# Editing a nanobody against a DUF3617 protein

How does a nanobody hold a surface that mixes charged side chains, exposed backbone and only small nonpolar patches? Polar groups give up water when buried and need well-placed partners in return, while nonpolar groups need a close fit. That is the problem posed by this site on a DUF3617 family protein from Parvularcula marina.

The target sequence, which may be one domain of the protein: MSIFLGLLAGMTLLGQTDAGTLYARDFQGEFAPKGSCAMPTEHWVFTAREVTQGKIACQVASLSSQDGHVVVATRNCTKNGQPLPDRHYSLDLMSEDMVKVQVGETASLLQRCPTNR

The starting nanobody: QVKLEESGGGSVQAGGSLRLSCAASGHISDNYPMGWFRQVPGKEREGVARIDVRRGIAWYADSVRDRFTISQDNAKNTVYLQMNSLKLEDTAIYYCTLTERPPGSLAYGTDVWGQGTQVTVSS

Predicted starting complex, target first:
Amino acid sequence: MSIFLGLLAGMTLLGQTDAGTLYARDFQGEFAPKGSCAMPTEHWVFTAREVTQGKIACQVASLSSQDGHVVVATRNCTKNGQPLPDRHYSLDLMSEDMVKVQVGETASLLQRCPTNR
Amino acid sequence: QVKLEESGGGSVQAGGSLRLSCAASGHISDNYPMGWFRQVPGKEREGVARIDVRRGIAWYADSVRDRFTISQDNAKNTVYLQMNSLKLEDTAIYYCTLTERPPGSLAYGTDVWGQGTQVTVSS
Repeated sequence: MSIFLGLLAGMTLLGQTDAGTLYARDFQGEFAPKGSCAMPTEHWVFTAREVTQGKIACQVASLSSQDGHVVVATRNCTKNGQPLPDRHYSLDLMSEDMVKVQVGETASLLQRCPTNR
Repeated sequence: QVKLEESGGGSVQAGGSLRLSCAASGHISDNYPMGWFRQVPGKEREGVARIDVRRGIAWYADSVRDRFTISQDNAKNTVYLQMNSLKLEDTAIYYCTLTERPPGSLAYGTDVWGQGTQVTVSS
């Protein structure tokens, strides 16, 4: 029953990839603390390939989710070109335009930055 | 080394307009976002507006949204800040900034600052 097993594997794979869908829908974009979208050191960017926070840049290595929370595991992190240890970003959607990001013991409350088209 | 030269500051009555210009010289990439900060003496610098021309994105401080417009002319390596409906609280020294960006990254790198230009808004 190879066709039927293929369908079950497809459903299981979709369940295991829910982190990617949540990440793209709710967390990808540009964020900053309230009022700070023009402040380079306060600016966060989440893309499919990269997470940045001011001068910090990390490459996305993997995504996982639990109970609607997304964890972005990264590699090859730098700050202003200098190597940093790998970082994990825990993402929680607080409202339509507000996310909480936790890195280690530090939590940041960010709003999505409006773009002028 | 990149250098920034600001112009267009001055005095204006409340409700008036000014246009600031910032010319960059040296090797400039359109991947290097440019922007404006301002500082009232005794207070911290405040980001006013920033533009990333390659991505077609501009950001503004909430206090200036809808009144200020940032634009960039890459052919002239110049960024402009059109300041309309000026208020007393817009009085500050305005600094142009440029941020070098690592290739293929949205992270911010080394910052370059202009000398500042005074904007004074009077009643």

Every structure and every change in binding here comes from a computer model judging predicted interfaces, with nothing measured. Residues are numbered sequentially along each chain, without an antibody numbering scheme.

At the start, the binder's CDR3 loop lies along target Val45, Glu50, Thr52, Gly54 and Ala57, while CDR2 reaches target Glu30, Cys37, His43 and Thr115. Both loops and the binder's framework Phe37 meet target Pro40. Each round edits the current lead, initially this design, and is compared with it.

## Round 1: Pro102Tyr

Binder Pro102, in CDR3, has no steady contact with the target. Replacing it with tyrosine is predicted to be deleterious, and the edit is dropped.

The model cannot place this variant confidently, so no contacts explain the result. Removing proline may loosen the loop in this sequence.

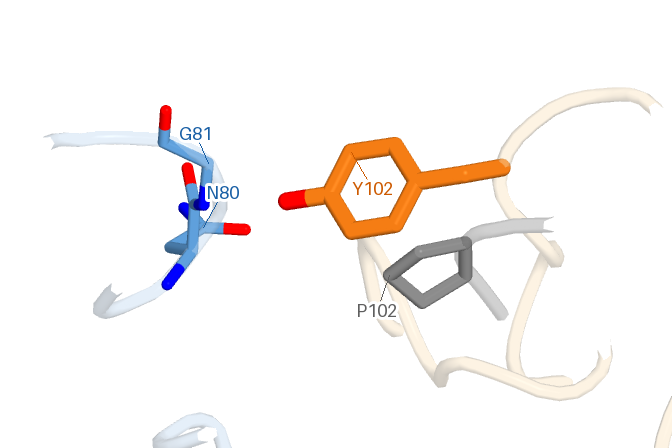
Pro102Tyr laid onto the earlier design's pose near target Asn80 and Gly81, with the old side chain gray, the new one orange and target residues blue. In every panel, a dashed line is a polar contact in that particular model; some don't hold up in repeat predictions, and the text doesn't count them.

## Round 2: Pro33Asp + Leu106Phe

Binder Pro33, in CDR1, makes no lasting target contact. Leu106, in CDR3, rests against target Val45 and hydrogen-bonds through its backbone to target Glu50. The pair is predicted to be strongly beneficial and becomes the current lead.

Phe106 keeps both interactions and also reaches target Thr47, while Asp33 remains uninvolved. Elsewhere, binder Arg50 gains a hydrogen bond to the target Ala38 backbone, and binder Trp59 leaves target Glu30. A broad ring plausibly covers the valine and threonine patch better, but neither edit is tested alone.

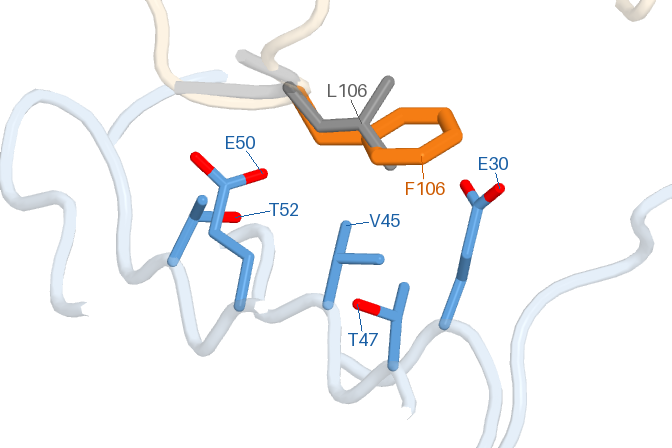
Leu106Phe with target Glu30, Val45, Thr47, Glu50 and Thr52.

## Round 3: Gly109Val

Binder Gly109, in CDR3, only grazes target Lys55 and Asn80. Valine here is predicted to be neutral, so the lead stands.

Val109 is just as peripheral. Binder Thr99, Phe106 and Ala107 pick up contacts, while binder Tyr108 loses target His43. There seems to be room for a side chain, but little for it to grip.

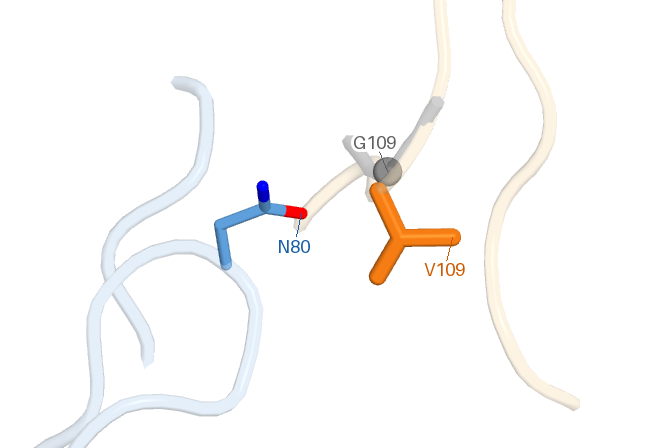
Gly109Val beside target Asn80.

## Round 4: Ala107Val + Tyr108Ser

In the binder's CDR3, Ala107 sits against target Thr52. Tyr108 touches target Pro40, His43 and Gly54, and forms a backbone-to-backbone hydrogen bond with that glycine. The prediction is strongly deleterious, and both edits are discarded.

No reliable pose emerges. Valine may crowd a snug spot, serine may leave target Pro40 poorly covered, or both.

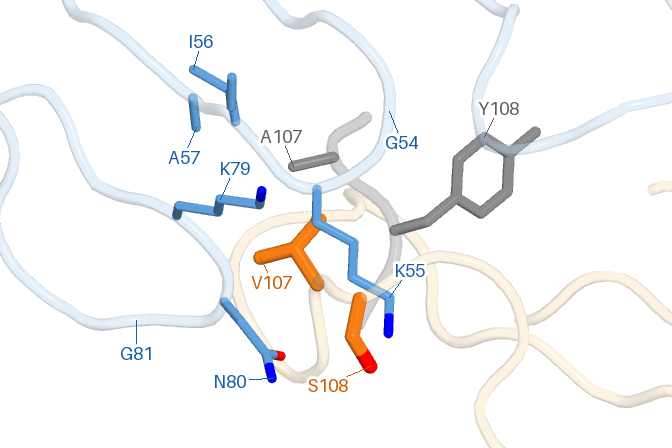
Ala107Val + Tyr108Ser laid onto the earlier design's pose, with target Gly54 to Ala57 and Lys79 to Gly81.

## Round 5: Ser105Leu + Asp111Asn

Binder Ser105 hydrogen-bonds to target Glu50, and binder Asp111 forms a salt bridge with target Lys55. Changing both is predicted to be highly deleterious, and the lead is unchanged.

The binding arrangement becomes uncertain. Leucine has no hydroxyl to offer the glutamate, and asparagine has no charge to offer the lysine, so either loss could matter.

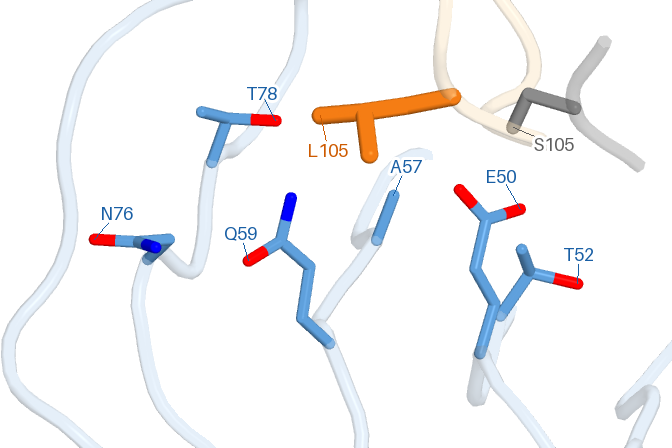
Ser105Leu with target Glu50, Thr52, Ala57, Gln59, Asn76 and Thr78.

## Round 6: Arg50Thr + Arg55Lys

In CDR2, binder Arg50 lies against target Ala38 and Pro40 and hydrogen-bonds to the Ala38 backbone. Binder Arg55 makes a salt bridge with target Glu30 and a backbone hydrogen bond to target Arg117. This pair is set aside, its predicted effect strongly deleterious.

The model finds no convincing placement. Threonine is probably too short to do arginine's job, and lysine keeps the charge but changes its geometry. Their effects cannot be separated.

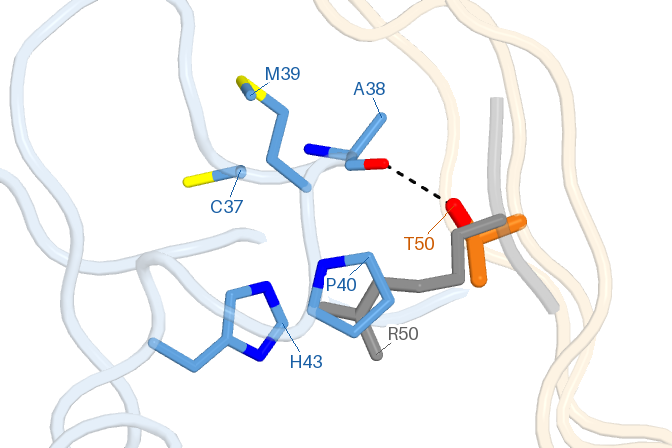
Arg50Thr with target Cys37, Ala38, Met39, Pro40 and His43.

## Round 7: Tyr108Leu

Binder Tyr108 touches target Pro40, His43 and Gly54, with its backbone bonded to the glycine's. The swap to leucine comes out neutral in the prediction, and tyrosine stays.

Leu108 retains target Pro40, Gly54 and the backbone bond, trading target His43 for Lys55. Neither the aromatic ring nor its hydroxyl appears essential, since a medium-sized nonpolar side chain does about as well.

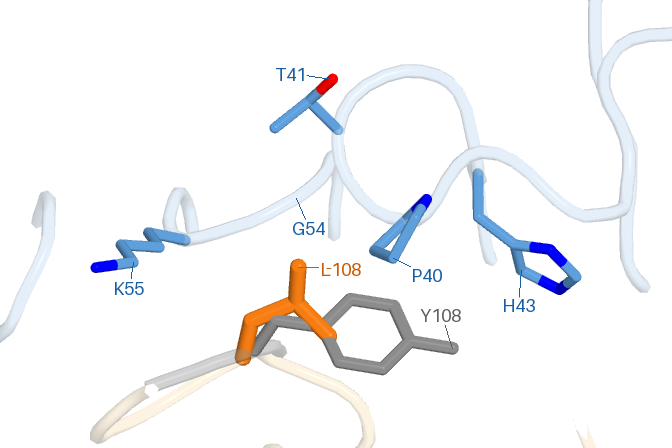
Tyr108Leu with target Pro40, Thr41, His43, Gly54 and Lys55.

## Round 8: Tyr108Trp

The same binder tyrosine, lying over target Pro40, His43 and Gly54, now becomes tryptophan. This is predicted to be deleterious and is not kept.

Trp108 has the same partners that leucine had, so those contacts do not explain the difference. Binder Trp59 gains target Cys113, but binder Arg50 loses its bond to the target Ala38 backbone. The larger ring may disturb its neighbors around target Pro40.

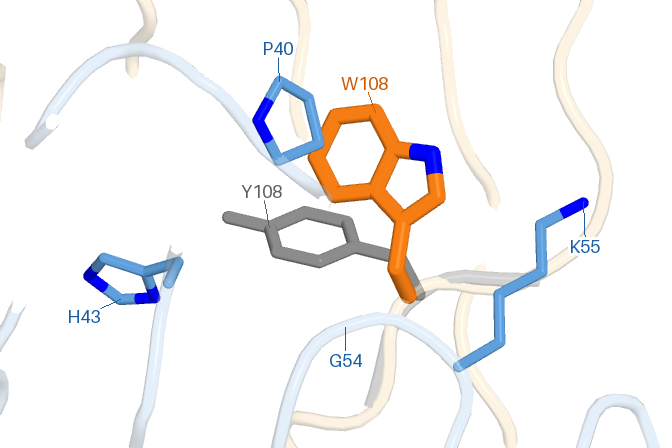
Tyr108Trp with target Pro40, His43, Gly54 and Lys55.

## Round 9: Pro102Tyr

Binder Pro102 still lacks a steady target partner, in a lead that now carries Asp33 and Phe106. Here tyrosine is predicted to be beneficial, and the variant becomes the current lead.

Tyr102 leans on target Asn80 and hydrogen-bonds to the backbone of target Asn80 and Gly81. Binder Phe106 adds target Thr52, while binder Tyr108 loses target His43. The same edit was unfavorable in round 1, so its value depends on the surrounding sequence. Perhaps the round 2 edits seat CDR3 well enough for tyrosine to reach this target loop.

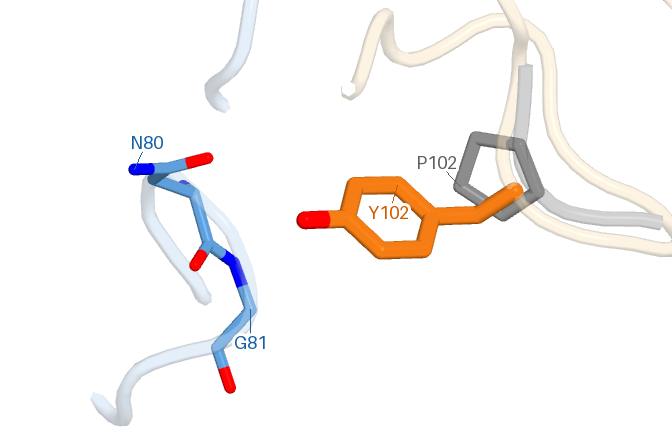
Pro102Tyr with target Asn80 and Gly81.

## Round 10: Gly56Glu + Ala107Val

Binder Gly56, in CDR2, brushes target Asn116, and binder Ala107 nestles against target Thr52 and Ala57. A strongly deleterious effect is predicted, so neither edit carries forward.

The variant has no trustworthy pose. Both variants containing Val107 have fared badly, which suggests tight space there, but each includes another edit. Losing glycine's backbone freedom could also be costly.

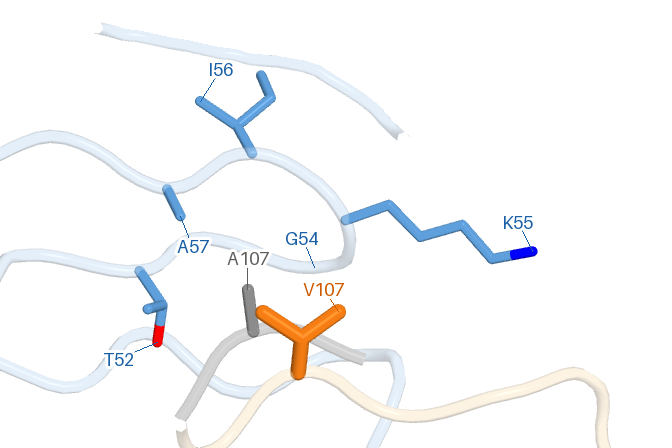
Ala107Val with target Thr52, Gly54, Lys55, Ile56 and Ala57.

## Round 11: Arg50Leu + Tyr108Met

Binder Arg50 now hydrogen-bonds to target His43 and the Cys37 backbone while lying against target Ala38 and Pro40. Binder Tyr108 covers target Pro40 and Gly54 and keeps its backbone bond. Together the edits are predicted to be severely deleterious, and the lead holds.

The model cannot settle on a complex. Because position 108 tolerated leucine, suspicion falls more on losing arginine's reach and polar tip, although methionine is never tested alone.

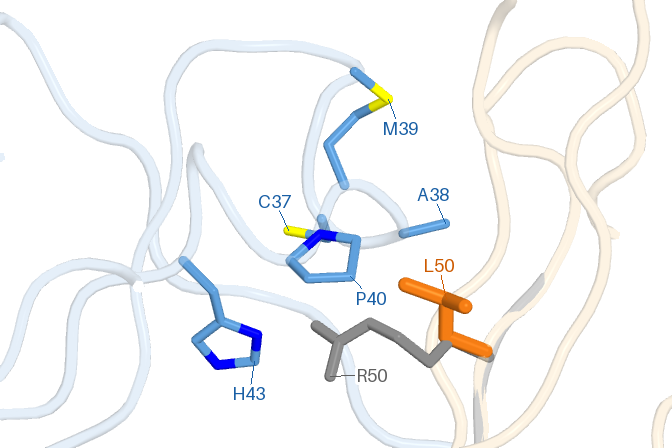
Arg50Leu laid onto the earlier design's pose, with target Cys37 to Pro40 and His43.

## Round 12: Ser105Val

Binder Ser105 hydrogen-bonds to target Glu50. Valine is predicted to be strongly deleterious, and serine remains.

This single edit is enough to leave the pose uncertain. Valine probably sets a branched, nonpolar group beside a carboxylate that needs a hydrogen-bond donor. That reading also fits the leucine variant in round 5.

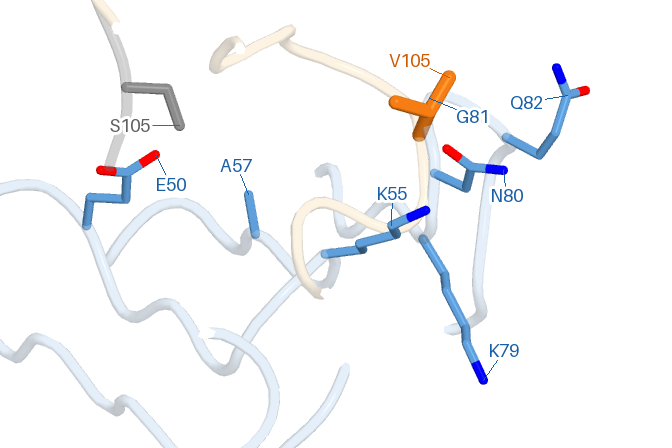
Ser105Val laid onto the earlier design's pose, with target Glu50, Lys55, Ala57 and Lys79 to Gln82.

## Round 13: Gly56Gln + Ala58Thr

Binder Gly56 skims target Asn116, and binder Ala58 skims target Pro114 and Asn116. The model predicts a strongly deleterious change, and the pair is dropped.

The new side chains stay just as marginal, but interactions disappear elsewhere: binder Arg50 with target His43, binder Tyr102 with target Gly81, and binder Asp111 with target Lys55. A reshaped CDR2 may shift the whole nanobody. Replacing Gly56 is shared with round 10, though never isolated.

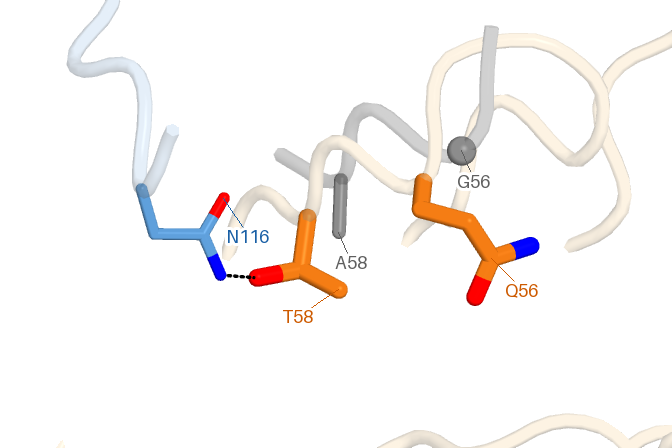
Gly56Gln + Ala58Thr near target Asn116.

## Round 14: Arg55Leu

Binder Arg55 forms a salt bridge with target Glu30. Leucine in its place is predicted to be deleterious, so arginine is retained.

Leu55 finds no lasting partner. Binder Trp59 now touches and hydrogen-bonds to target Glu30, and binder Arg65 meets target Pro114, but binder Asp111 loses its salt bridge to target Lys55. The new contacts apparently do not make up for the lost charge pairing.

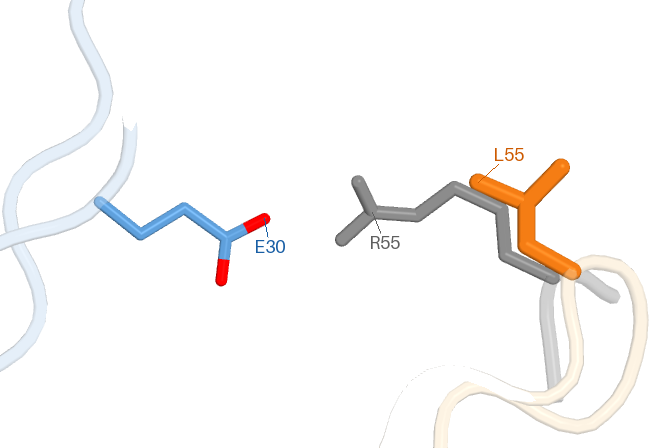
Arg55Leu with target Glu30.

## Round 15: Arg50Trp + Ser105Arg

Binder Arg50 touches target Ala38 and Pro40 and bonds to target Cys37 and His43, while binder Ser105 bonds to target Glu50. The predicted result is strongly deleterious, leaving the lead as it is.

No dependable pose is found. Arginine could in principle pair with the glutamate but may be too long for serine's space, and rigid tryptophan may fit poorly beside target Pro40. Either could be responsible.

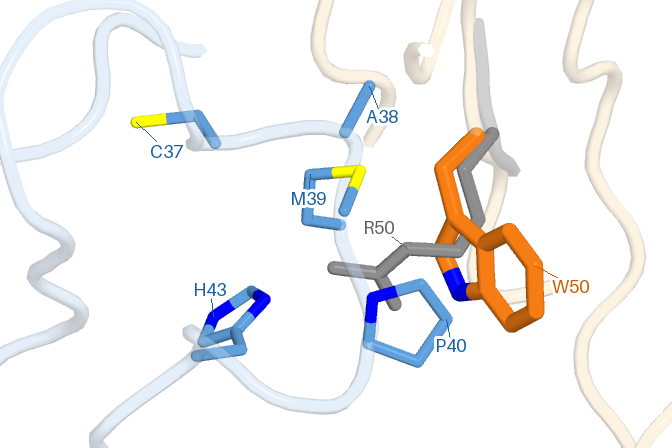
Arg50Trp laid onto the earlier design's pose, with target Cys37 to Pro40 and His43.

## Round 16: Ala58Arg + Thr99Ser

Binder Ala58 lightly touches target Pro114 and Asn116, and binder Thr99, in CDR3, lightly touches target Pro40. This combination is predicted to be beneficial and becomes the current lead.

Arg58 only grazes target Pro114 and Arg117, Ser99 stays at the edge of target Pro40, and binder Arg50 loses its hydrogen bonds to target Cys37 and His43. The contacts do not explain the gain, and neither edit can take sole credit.

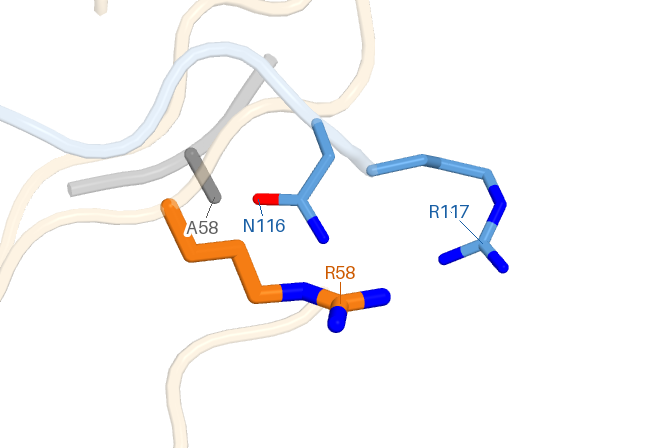
Ala58Arg near target Asn116 and Arg117.

## The final design

The best design overall is the round 16 lead, carrying Pro33Asp + Ala58Arg + Thr99Ser + Pro102Tyr + Leu106Phe. It is predicted to bind far better than the start, with a confidently modelled interface, although Tyr102 is no longer among its steady contacts.

Its sequence: QVKLEESGGGSVQAGGSLRLSCAASGHISDNYDMGWFRQVPGKEREGVARIDVRRGIRWYADSVRDRFTISQDNAKNTVYLQMNSLKLEDTAIYYCTLSERYPGSFAYGTDVWGQGTQVTVSS

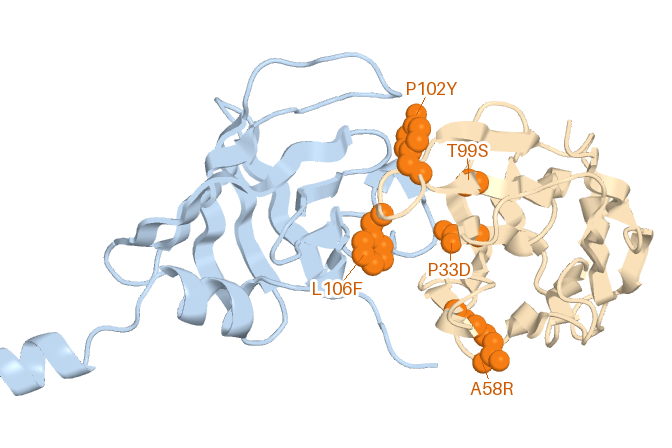
The final complex, with the target pale blue, the binder pale orange and side chains that differ from the start as orange spheres.

## What this target wants

The predictions favor a close-fitting CDR3. Binder position 105 suits a small hydrogen-bond donor facing target Glu50. Phenylalanine at 106 covers target Val45, Thr47 and Thr52, and alanine at 107 fits against target Thr52 and Ala57. Position 108 accepts tyrosine or leucine over target Pro40, with its backbone bonded to target Gly54. Tyrosine at 102 helps only once Asp33 and Phe106 are present.

Around that core, the favored design has binder Phe37 and Arg50 against target Pro40, and binder Trp59 beside target Cys37 and His43. Opposite charges pair up: binder Arg55 with target Glu30, binder Asp111 with target Lys55, and binder Asp62 with target Lys34.

On the binder, the predictions argue against valine at 105, tryptophan at 108 and leucine at 55. Replacing Arg50 or Gly56, or enlarging Ala107, also looks risky, though that evidence comes only from paired edits.